Designing a minibinder for a GIY-YIG nuclease

The target is a GIY-YIG nuclease family protein from a Chloroflexota bacterium.

Target sequence: MTTRNNSGTYALVIYLPRTQTIRIGALGEHKFSRGYYMYIGSAMNGLAARIARHLVHNRLANRSHNERDQRAVSRWRERKKKMHWHIDYLLEHARVTEVMTHQGTERFECLWAQAALALPKTKVVVPRFGASDCKCATHLIYFGRRPPEEMKDEG

Starting binder: MEEDDGVRRYHFDPDDPSDRRRIMEQAREDIKAPPDDSYSRARKARARVMMAVFEVLEERRRRRRRR

A model of the two together, with the target as the first chain:
């Protein structure tokens, strides 16, 4: 087992299909607008396992939104009892569409967050989201409301 | 590589020159995409994040060659 497979920095690109208020654990309730977000994290022991955990969590949450799939609803109810990270709360309502990884022993989490926040028209929705051990404003970056395919020129 | 779950995965190794070149070329194209919507901005963020890492590591390599 190599250290490159065990550690690194990652980002989740996340789509929220509906504007809604979501409680993010102890950070309280925040209004999340529809659109794309990027969550940035790191894992120093078990990068692949950490990512798999997020994706399984998200898949179960997504399937629980279909009330016709009663088994998925039941499994999701049990999984909600084990929320661990701020991102767990958002992933109940949103869908992960992309994962980016950089394997290595150096943590680039703050560098990534600063680079993304420096882009125009990004917003901080939840101050200090996932940023407990650095000075970043947030590790969750919002990219605005408008998806292009559904809101192209009507006329 | 995309898995059965419909999630697109991007993995890169900044120490592999071919991976570095390929990723940087794609990132430069993504940065040029129009910033008209939420998804385009997410693509630019992915690109900018990748570029930031490569810029730091390349600067470190230049400093080591001078020492």
């Amino acid at each position: 087992m190599t250290t490159r497979n065990n550690s690194g920095t990652y980002a989740l690109v996340i789509y929220l299909p509906r504007t809604q208020t979501i409680r993010i654990g102890a950070l309280g309730e925040h209004k999340f607008s529809r659109g794309y977000y990027m969550y940035i994290g790191s894992a120093m022991n078990g990068l692949a396992a950490r990512i798999a955990r997020h994706l399984v969590h998200n898949r179960l949450a997504n399937r629980s939104h279909n009330e016709r799939d009663q088994r998925a609803v039941s499994r999701w109810r049990e999984r909600k009892k084990k929320m661990h990270w701020h991102i767990d709360y958002l992933l109940e309502h949103a869908r992960v569409t992309e994962v980016m990884t950089h394997q290595g022993t150096e943590r680039f989490e703050c560098l990534w967050a600063q680079a993304a926040l420096a882009l125009p028209k990004t917003k901080v929705v939840v101050p200090r989201f996932g940023a407990s051990d650095c000075k970043c404003a947030t590790h969750l970056i919002y990219f605005g409301r408008r998806p292009p395919e559904e809101m192209k020129d009507e006329g | 590589m995309e898995e059965d779950d419909g999630v697109r995965r991007y993995h890169f190794d900044p120490d592999d020159p071919s991976d570095r070149r390929r990723i940087m070329e794609q990132a430069r194209e993504d940065i040029k995409a129009p910033p008209d919507d939420s998804y385009s901005r997410a693509r630019k963020a992915r690109a900018r994040v990748m570029m930031a890492v490569f810029e730091v590591l390349e600067e470190r390599r230049r400093r080591r060659r001078r020492r």

All structures and binding effects described here are computed, and none has been tested by experiment.

1. Q: What does Y10L/V49W do to the starting binder? A: It is predicted to bind worse, so the start remains the working design. On the binder's strand, L10 keeps backbone hydrogen bonds to target V99 and T101 but loses tyrosine's contact with E98. In the binder's helix, W49 reaches beyond target M100 and W112 to A11, M38, A116 and L119. The binder shifts, perhaps to accommodate the ring.

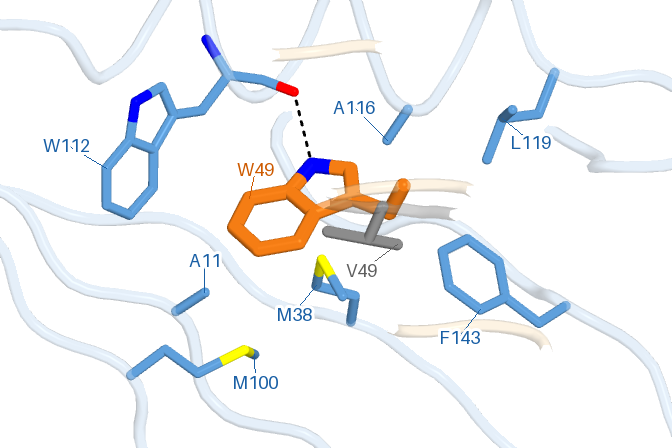
V49W near target M38, M100 and W112, with the old binder overlaid on the new pose (old side chain gray, new orange, target residues blue). Throughout, dashed lines are the polar contacts of just the one model drawn; the text follows the consensus of the predictions, so the two can differ.

2. Q: How about A42M/M50I, both in the helix? A: Predicted binding is essentially unchanged, and neither mutation is kept. Binder M42 adds target V13 and M38 to alanine's contact with F143, while I50 still meets M100. Binder A45 loses target M38, however, so the longer side chain may merely redistribute packing.

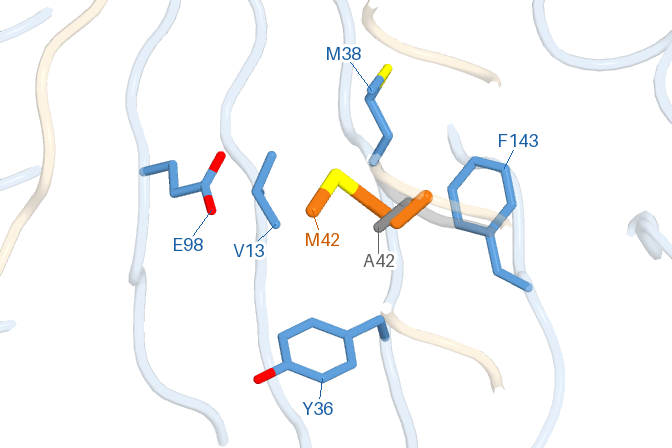
A42M with target V13, M38 and F143.

3. Q: What follows from Y10H/F12M, on the strand and the loop after it? A: The variant scores about level with the working design, which stays. Binder H10 hydrogen-bonds to target E98 and preserves the strand pairing. Binder M12 loses target M100 but gains a backbone bond to Q103, apparently an even trade.

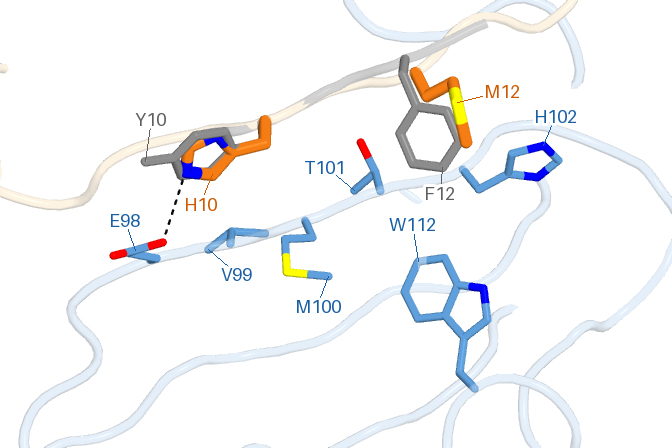
Y10H/F12M with target E98, M100 and H102.

4. Q: How does R9V/V49I fare? A: It is expected to reduce affinity and is dropped. Binder V9 rests against target V99, which arginine only grazed. The binder shifts, with I49 meeting target M38, F143 and P148 instead of M100 and W112, and binder R8 losing its backbone bond to T97. This displacement may be the cost, though either mutation could cause it.

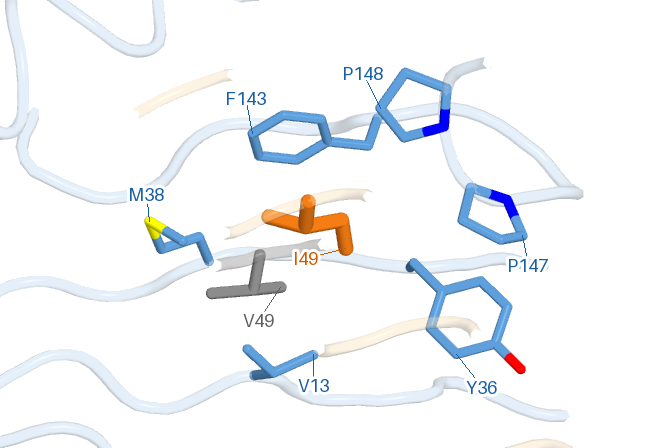
V49I near target M38, F143 and P148, with the old binder overlaid on the new pose.

5. Q: And Y10E/V49F? A: Predicted binding is greatly reduced, and the pair is discarded. No reliable bound structure emerges, so explanations are guesses: binder E10 could repel target E98, and F49 could crowd the space beside target M100 and W112.

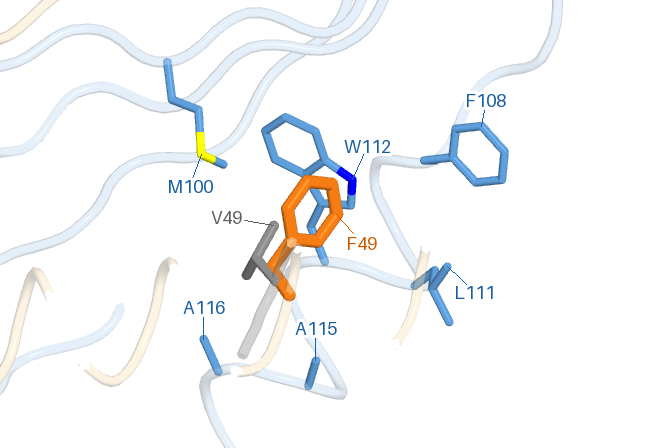
V49F near target M100 and W112, with the variant overlaid on the earlier pose.

6. Q: What happens with P35E/R41L, in a loop and early in the helix? A: This variant is predicted to bind better and becomes the working design. Binder R41 sat near target K121, positive beside positive. Leucine retains the contact with target F143 and plausibly relieves that repulsion. Binder E35 also makes a backbone hydrogen bond with K121, where proline had no lasting contact, so either mutation may contribute.

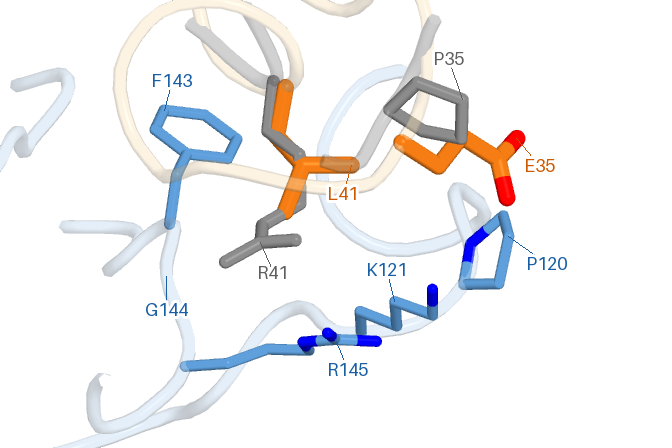
P35E/R41L with target P120, K121 and F143.

7. Q: What does adding F12L/M50K do? A: It scores below the working design and is set aside. Binder L12 gains target M100 and W112 but loses a backbone bond to Q103. Binder M50 lay against those same two nonpolar residues, whereas K50 finds no stable partner. A charged side chain may suit this patch poorly.

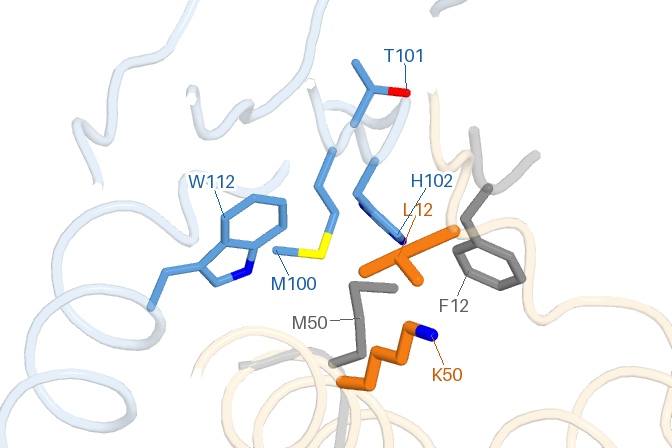
F12L/M50K with target M100, H102 and W112.

8. Q: What about Y10K/V49E? A: The pair is computed to be strongly unfavorable and is not kept. The binder cannot be placed reliably. Although K10 might complement target E98, E49 puts a charge where valine met target W112, and burying that charge would probably be costly.

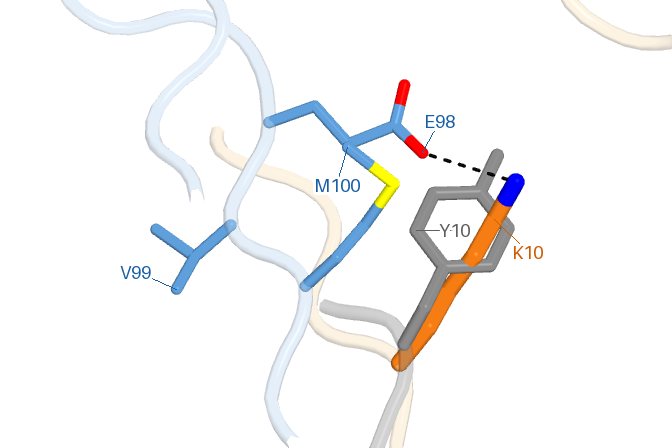
Y10K with target E98, V99 and M100.

9. Q: Where does R48K/A52D, in the helix, lead? A: Predicted binding is reduced, leaving the working design as it was. Binder residue 48 trades target L119 for A115. Binder D52 still touches target L111, but a carboxylate is a less natural neighbor for leucine than alanine is, which may explain the loss.

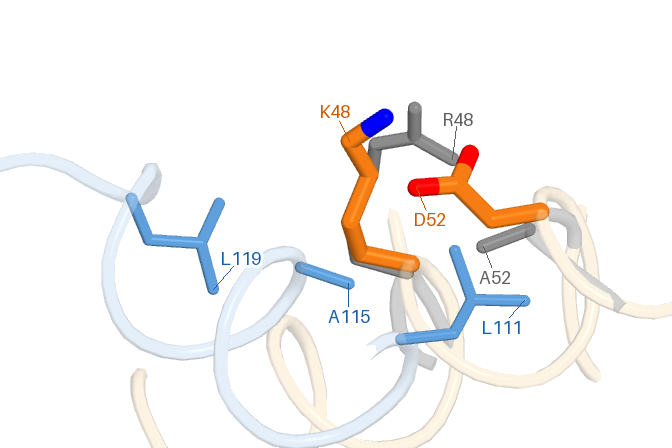
R48K/A52D with target L111, A115 and L119.

10. Q: What comes of V7F/R9W on the strand? A: The variant is predicted to bind much worse and is abandoned. Binder V7 fitted against target V96, T97 and E98, while R9 only brushed L55 and V99. The large rings might obstruct strand pairing, but there is no dependable structure to show it.

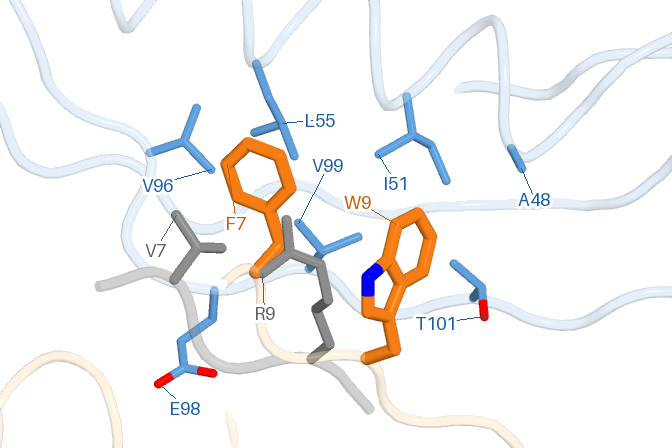
V7F/R9W with target L55, V96, E98 and V99.

11. Q: How does H11Y/K44F compare? A: It scores far below the working design and goes no further. Binder Y11 touches target T101 but lacks histidine's hydrogen bonds to T101 and Q103. Binder F44 merely skims target P148, as lysine skimmed L119. Lost polar contacts may matter, though they hardly explain so large a drop.

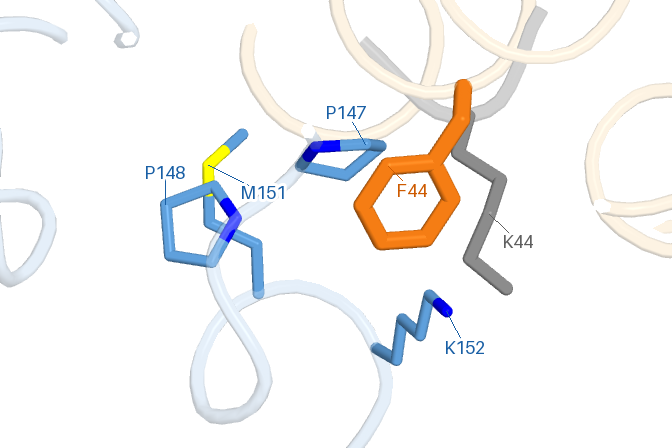
K44F near target P147 and P148, with the old binder overlaid on the new pose.

12. Q: What is the effect of S38G/V49I, both in the helix? A: It is expected to enhance affinity, and both mutations join the working design. Binder G38 exchanges serine's hydrogen bonds to the target backbone at Y36 and F143 for a backbone bond with R145. Binder I49 keeps target W112 and adds M38 and M100, plausibly filling the space better than valine. V49I also appeared in variant 4, with a shifted pose and reduced predicted binding, so its context seems to matter.

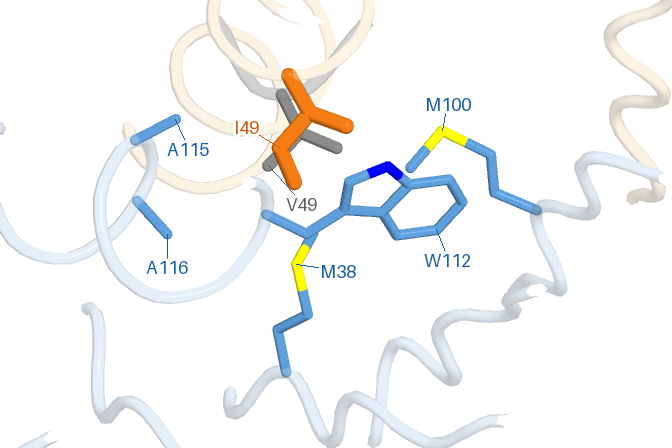
V49I with target M38, M100 and W112.

13. Q: What does H11E/A45K bring? A: It is expected to reduce affinity sharply and is left behind. No trustworthy complex emerges. Binder H11 had hydrogen-bonded to target T101, and A45 nestled against target A116 and F143. Glutamate could disturb the former contact, and lysine may be too long and charged for the latter.

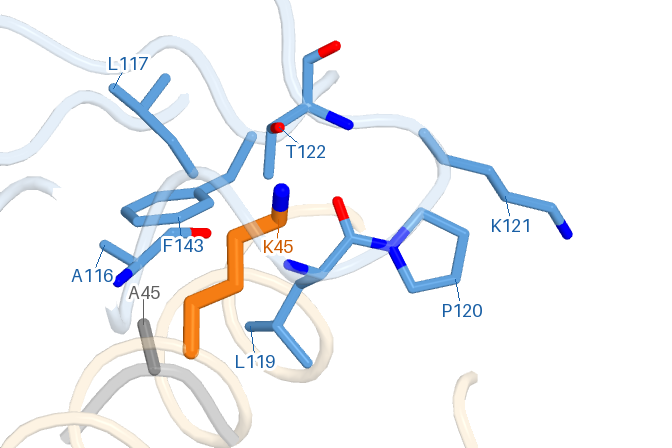
A45K near target A116 and F143, with the variant overlaid on the earlier pose.

14. Q: And V7R/R43D, on the strand and helix respectively? A: Predicted binding falls steeply, so the working design stands. The binder's placement becomes uncertain. Binder V7 touched target V96 and E98, while R43 had no consistent partner. As in variant 10, losing a compact, strand-favoring valine is a possible cause, but both variants carry another mutation.

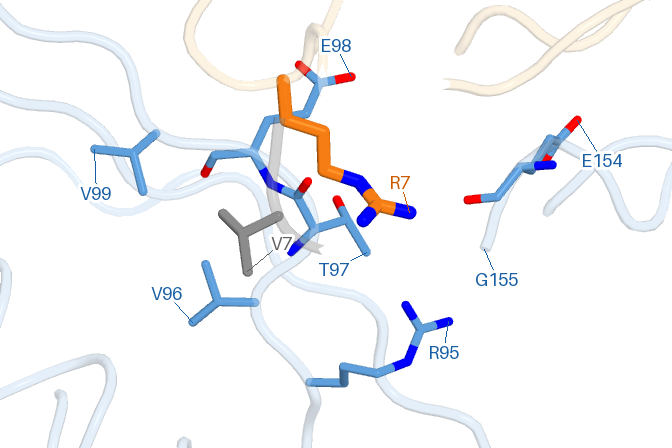
V7R near target V96 and E98, with the variant overlaid on the earlier pose.

15. Q: How does the helix respond to R48F/V53T? A: The pair is computed to be roughly neutral and is not adopted. Binder F48 adds target A115 to the existing L119 contact. Binder T53 meets target F108 and hydrogen-bonds to W112, which valine simply lay against. That bond may offset the cost of a hydroxyl among aromatic rings.

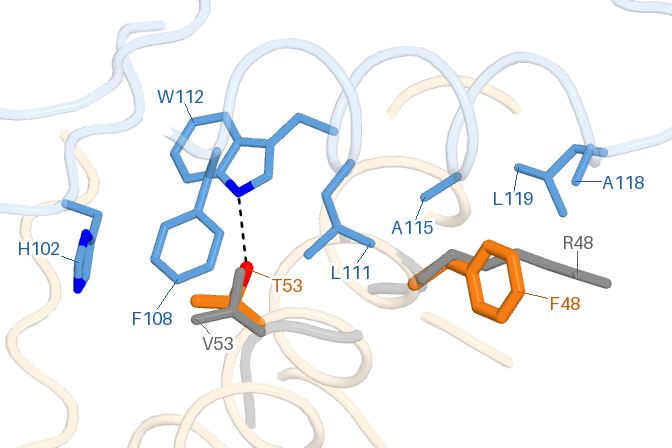
R48F/V53T with target F108, W112, A115 and L119.

16. Q: What results from F12L/D13W, in the loop after the strand? A: Predicted binding is improved, and both mutations enter the working design. Binder L12 keeps its backbone bond to target T101 and trades contact with H102 for packing against T101 and W112. Binder W13 only grazes H102, and aspartate had no regular partner, so contacts say little about its role. F12L also featured in variant 7, suggesting that M50K was the liability there, though the backgrounds differ.

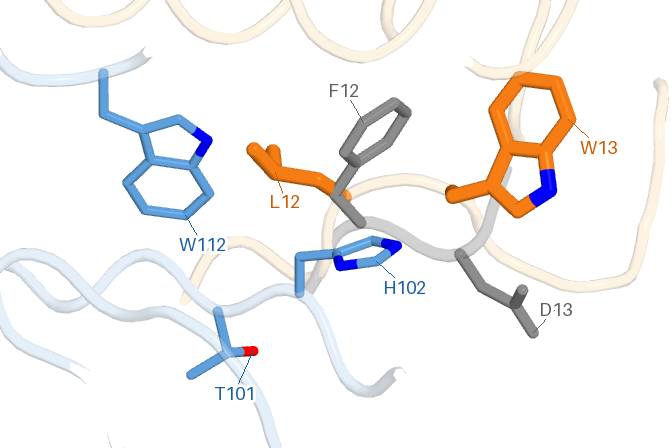
F12L/D13W with target T101, H102 and W112.

The best design is variant 16, which carries F12L/D13W/P35E/S38G/R41L/V49I. It is predicted to bind far better than the start, and its interface is modeled with confidence.

Final binder: MEEDDGVRRYHLWPDDPSDRRRIMEQAREDIKAPEDDGYSLARKARARIMMAVFEVLEERRRRRRRR

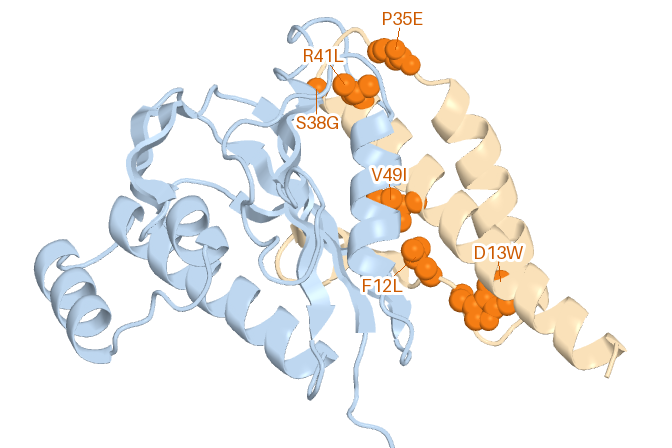
The final complex, with the target pale blue, the binder pale orange and side chains that differ from the start as orange spheres.

What does this target want from a binder? The predictions favor a strand that pairs with target T97, V99 and T101 through the backbone of binder residues 8, 10 and 12. Its preferred side chains are compact valine at 7, tyrosine or histidine at 10 beside target E98, and histidine at 11 to hydrogen-bond with T101. Leucine at 12 reaches target W112, here accompanied by tryptophan at 13.

Along the binder's helix, the predictions favor small or medium nonpolar side chains: L41, A42 and A45 against target F143, I49 against M38 and W112, A52 against L111, and V53, V56 and L57 against F108. Around this core, binder E35 and G38 make backbone hydrogen bonds with target K121 and R145, while binder R46 and R60 form salt bridges with target E98 and E106.

The predictions argue against charges at binder positions 45, 49, 50 and 52, large rings at 49, bulky replacements at 7, and a positive charge at 41 beside target K121. Because every mutation came with a partner, each of these preferences is an inference from pairs.